Interviewer: The target is a bacterial DUF968 domain-containing protein, with this sequence: MRKADKSHMNRIAEIGCILCDHLGYGRTPAHLHHIREGQGMSQRASNFLVVPLCPEHHQGNSGVHGLGEKGFYTRYKLSELDLLAMTIEKLYDNIR

The binder starts as: QNEEEARKELLESITALLKFAQKRPSRDYKELLRYATKMIRKFFGEDKIARIMKKVEKETKNEEEFAIKLLKEIIKELEKMIKELQ

Designer: Every structure and outcome here is a computed prediction, untested by experiment.

Interviewer: The first design is A16E+L17Q, in the binder's first helix. A16 rests on the target's L49, and L17 on its L81, L84, A85 and I88. Would these swaps hurt the predicted grip?

Designer: Yes, badly. No reliable bound arrangement emerges. Putting a charge and an amide against a greasy surface probably costs too much, though I can't separate the two swaps. The starting binder remains the parent sequence, the best so far.

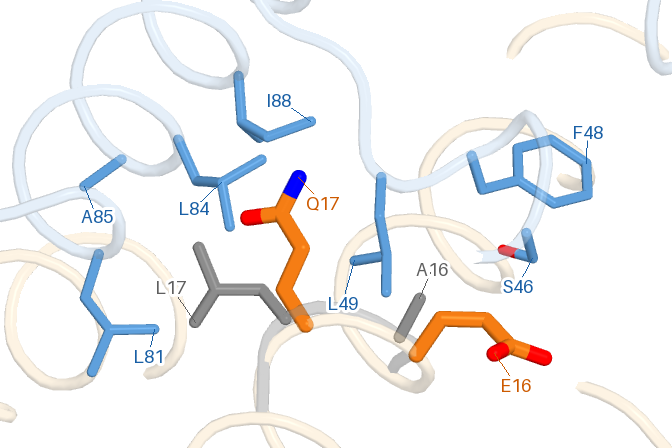
A16E+L17Q near target F48, L49, L81 and I88, with old side chains gray, new ones orange and target residues blue. Only one of the repeated predictions is pictured each time, with dashes for its possible hydrogen bonds; a bond that most other predictions lack is treated as absent in the text.

Interviewer: Next is A6I+F20A, in the same helix. A6 touches target I95, while F20 lies against target I35, E37, L49 and L81. Does this undermine what the parent sequence does well?

Designer: No, it is predicted to build on it, and both swaps carry forward. I6 keeps I95 and adds the target's Y92, while A20 touches its G38 and L81. Extra hydrophobic contact at 6 could help, as could less bulk at 20, but neither is isolated.

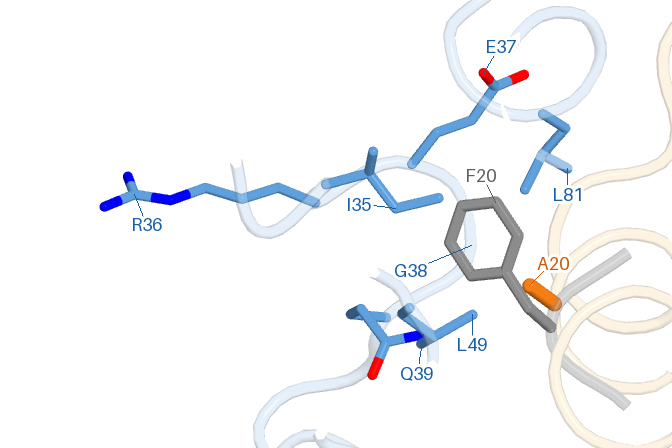
F20A beside target I35, E37, G38, L49 and L81.

Interviewer: Now A20R replaces that alanine beside target G38 and L81. Which direction does predicted binding move?

Designer: It stays about flat, so alanine stays. Arginine hydrogen-bonds to the target backbone at I35 and E37 and lies along G38, Q39 and L49. Those bonds may just repay the cost of confining a long, charged side chain.

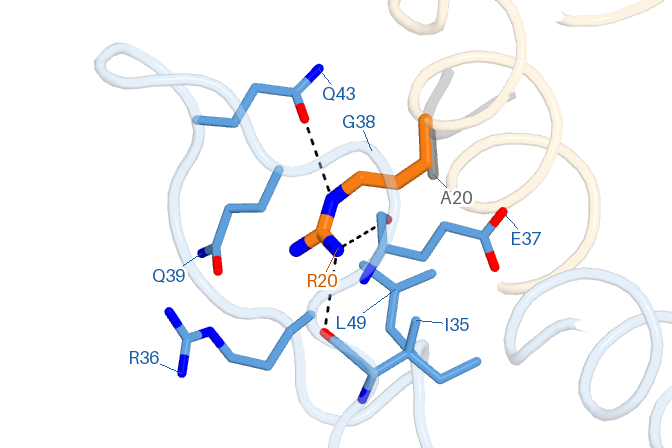
A20R with target I35, E37, G38, Q39 and L49.

Interviewer: Does A20M, at that same spot by target G38 and L81, enhance predicted affinity?

Designer: No, it diminishes it. Methionine reaches target I35 and L49 but gives up both of alanine's contacts. Perhaps it brings bulk without arginine's compensating hydrogen bonds.

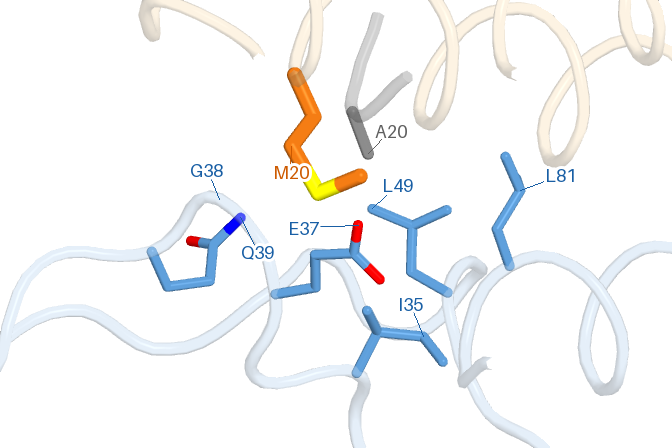
A20M among target I35, G38, L49 and L81.

Interviewer: Take A16P+R24W. A16 sits on target L49, and R24, in a binder loop, only grazes target E37, G38 and E69. Would the pair weaken the modelled hold?

Designer: Yes, severely, leaving no convincing complex. Proline may distort the first helix, and tryptophan removes a positive charge near two target glutamates. Either could be responsible.

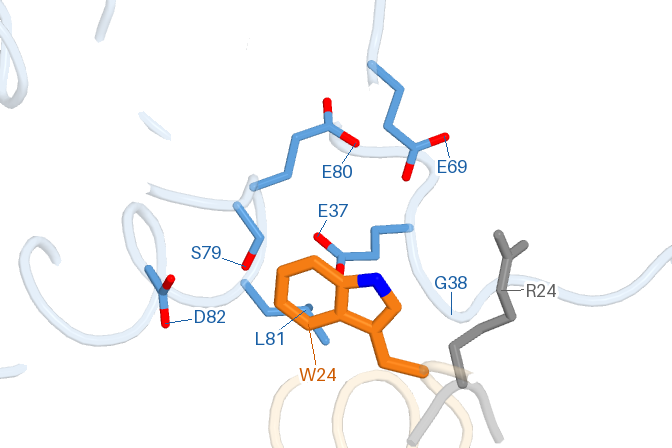
R24W, laid onto the earlier design's pose, near target E37, G38 and E69.

Interviewer: In E9A+S13Q, the binder's E9 starts out against target H8 and F48, with a salt bridge to R11, and its S13 touches target I88. Does this undercut the parent sequence?

Designer: Yes, the prediction is far worse, with no dependable docking. Alanine cannot make that salt bridge, and glutamine needs more room than serine. This design alone can't tell us which matters.

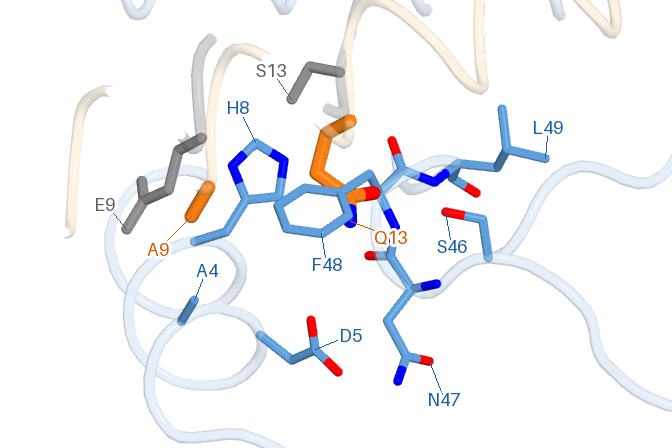
E9A+S13Q, laid onto the earlier design's pose, near target H8, F48 and L49.

Interviewer: Back at binder position 20, where alanine meets target G38 and L81, which way does A20T move binding?

Designer: Downward, in the prediction. Threonine keeps only L81. Its branched side chain suits a helix less well, and it gains none of arginine's backbone bonds, which may explain the drop.

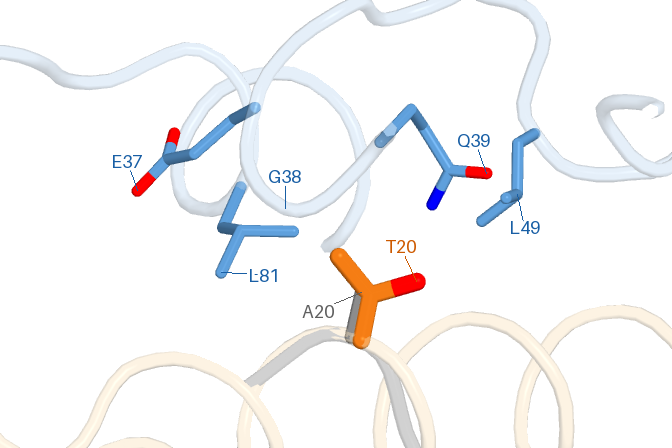
A20T near target E37, G38 and L81.

Interviewer: L17I changes the leucine lying on target L81, L84, A85 and I88. Is affinity expected to rise?

Designer: No, to fall. The binder shifts, and I17 meets target H8, F48, L84 and I88, while binder S13 and A20 lose their contacts with I88 and L81. The two side chains are equally large, so shape seems to matter: isoleucine branches closer to the backbone.

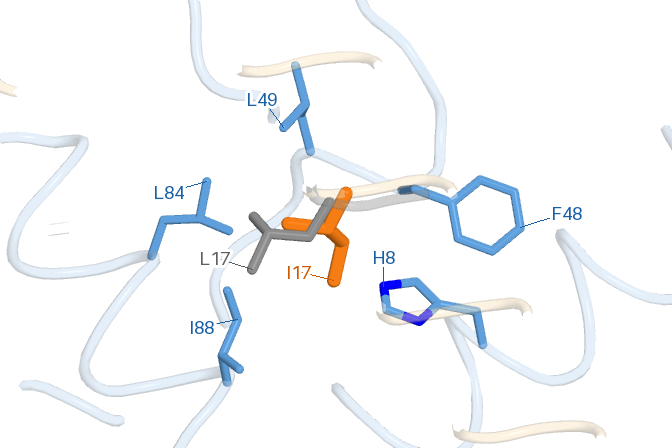
L17I by target H8, F48, L84 and I88, with the old binder laid onto the new pose.

Interviewer: E12, in the binder's first helix, leans on target F48. Would E12F hurt the grip?

Designer: No, predicted binding holds about steady, and the swap isn't kept. The ring retains F48 and adds target A4. I infer that more hydrophobic surface buys little here.

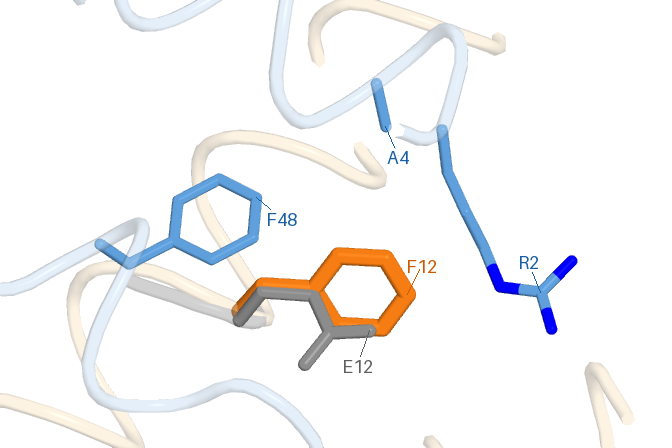
E12F with target R2, A4 and F48.

Interviewer: Consider E9P+L17T. E9 pairs with target R11 and touches H8 and F48, and L17 covers target L81, L84, A85 and I88. Does this erode what the parent sequence has?

Designer: Yes, computed binding is weaker and the binder moves. P9 keeps H8 and F48 but loses the salt bridge, and T17 holds only L84. Both losses plausibly contribute, as may proline's strain on the helix.

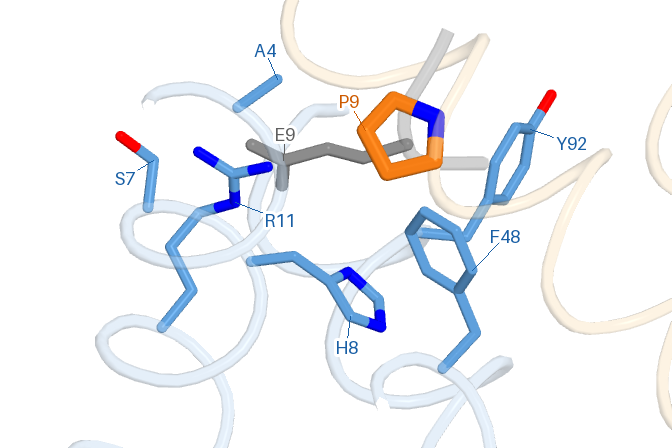
E9P near target H8, R11 and F48.

Interviewer: E12D shortens the glutamate resting on target F48. Where does predicted binding go?

Designer: Down. Aspartate still touches F48, so the contacts don't explain it. It is generally less comfortable in a helix than glutamate or phenylalanine, which is one possibility.

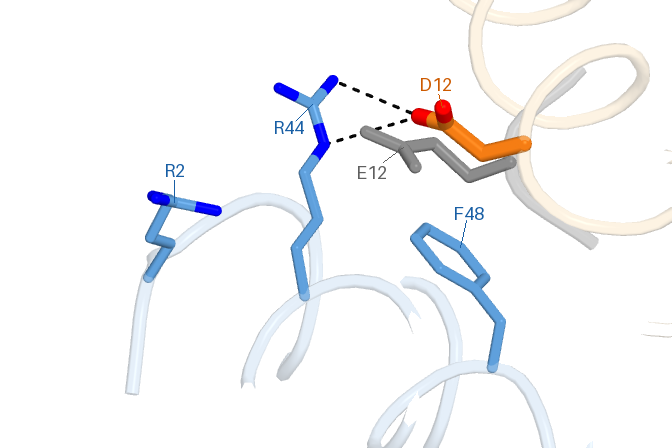
E12D beside target R2, R44 and F48.

Interviewer: Now S13Q alone, replacing the serine that touches target I88. Does it show enhanced affinity?

Designer: Yes, greatly enhanced in the prediction, and this becomes the parent sequence. Q13 hydrogen-bonds to the backbone of target F48 and rests on L84. The binder resettles: its I6 gains target L91 and its E9 hydrogen-bonds to H8, although its L17 leaves A85 and I88. Glutamine's longer reach probably supplies a polar anchor. This also points to E9A as the damaging half of E9A+S13Q.

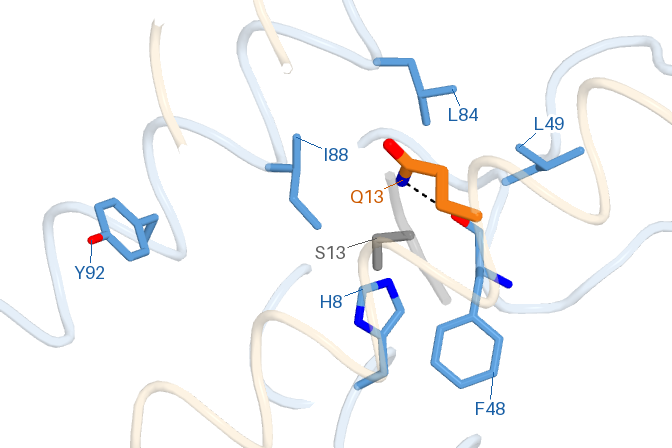
S13Q with target H8, F48, L84 and I88.

Interviewer: In this parent sequence, E3, near the start of the first helix, forms a salt bridge with target R96. Would E3K loosen the grip?

Designer: Yes, predicted binding weakens sharply. Lysine puts a positive charge beside R96, and the binder shifts, its I6 losing target L91 and its E9 losing H8. Turning attraction into repulsion likely unseats this end of the helix.

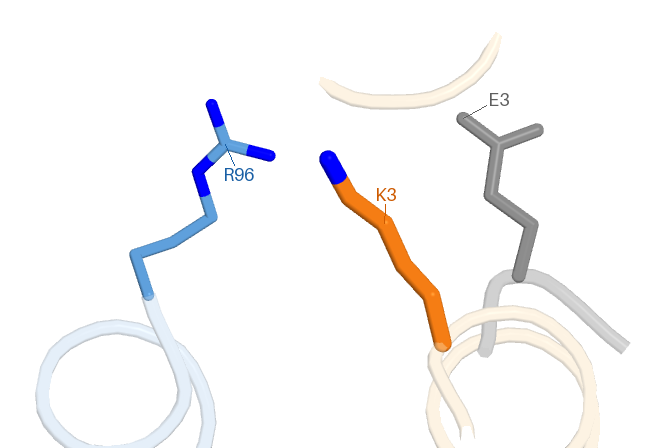
E3K near target R96, with the old binder laid onto the new pose.

Interviewer: A16I enlarges the alanine on target L49. Does it undermine the parent sequence's fit?

Designer: Yes, heavily, as modelled. I16 finds no stable partner, and the displaced binder loses I6's contacts with target L91 and Y92 and E9's bond to H8. There may be room only for a small, helix-friendly residue, consistent with the earlier designs carrying glutamate or proline here.

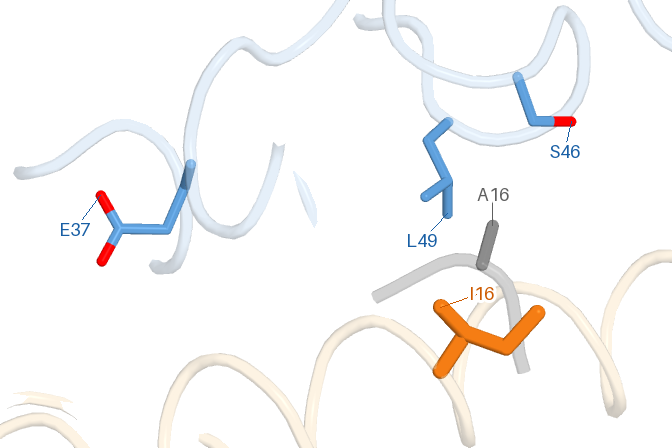
A16I near target E37, S46 and L49.

Interviewer: E31Q+K42T changes the second helix. E31 touches target S79 and L81, near the like-charged E69. K42 lies on target E89 and Y92 and forms a salt bridge with D93. Which way does binding move?

Designer: Hardly at all in the prediction, so neither swap is kept. Q31 sheds the repulsion and hydrogen-bonds to S79. T42 keeps E89 and Y92, trading the salt bridge for a hydrogen bond to E89. Gains and losses may cancel, or both sites may be tolerant.

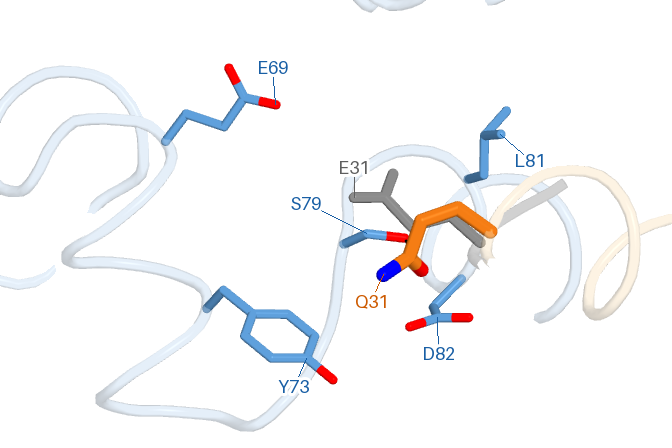
E31Q with target E69, S79 and L81.

Interviewer: In E12A+L17F, E12 currently pairs with target R2 and touches F48, while L17 sits on target L49 and L81. Is predicted affinity enhanced?

Designer: No, it is much diminished. A12 keeps F48 but loses the salt bridge. F17 spreads over target L81, L84, A85 and I88, yet the binder shifts, pulling its I6 off L91 and Y92 and breaking E9's bond to H8. The ring may lever the helix away, though the lost charge could matter too.

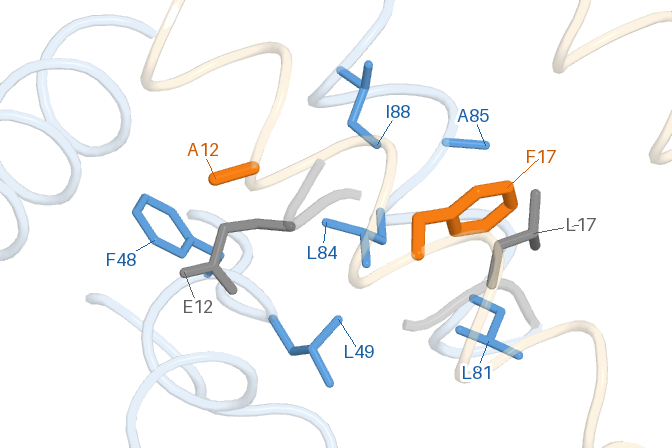
E12A+L17F by target F48, L49, L81 and I88, with the old binder laid onto the new pose.

Interviewer: Which design comes out best overall?

Designer: A6I+F20A+S13Q, predicted to bind far better than the starting binder, with a confidently modelled interface: QNEEEIRKELLEQITALLKAAQKRPSRDYKELLRYATKMIRKFFGEDKIARIMKKVEKETKNEEEFAIKLLKEIIKELEKMIKELQ

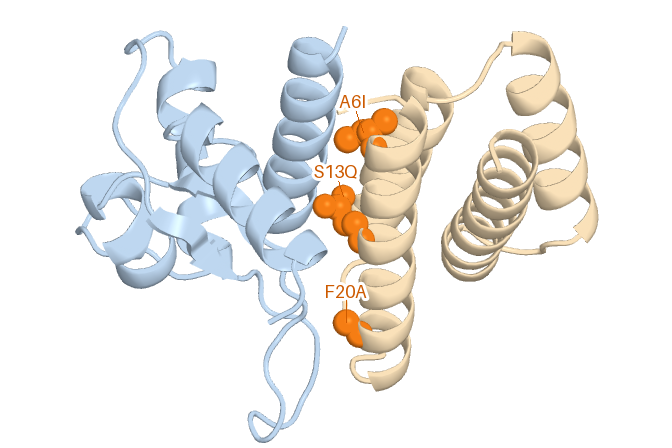
The whole final complex, with the target pale blue, the binder pale orange and side chains that differ from the start as orange spheres.

Interviewer: So what does this target want from a binder?

Designer: The predictions favor a first helix that combines close hydrophobic fit with polar anchors. Binder I6 covers target I88, L91, Y92 and I95, and L17 sits on L49 and L81. Glutamine at 13 reaches the backbone of target F48, the clearest single gain. Glutamates at 3 and 9 meet target R96 and R11, with E9 also bonding to H8.

Position 16 seems to need a small side chain. At 20, alanine and arginine did comparably, as did glutamate and phenylalanine at 12, all before Q13 arrived. The second helix adds Y35, M39 and F43 along target L84 to Y92, none of them varied, and tolerates the paired change at 31 and 42.

The predictions argue against a positive charge at 3, losing the glutamate at 9, aspartate at 12, bulk at 16, and methionine or threonine at 20. Every design replacing L17 also fares worse, though only isoleucine is seen alone. Added contacts count for little when they appear to displace the rest of the helix.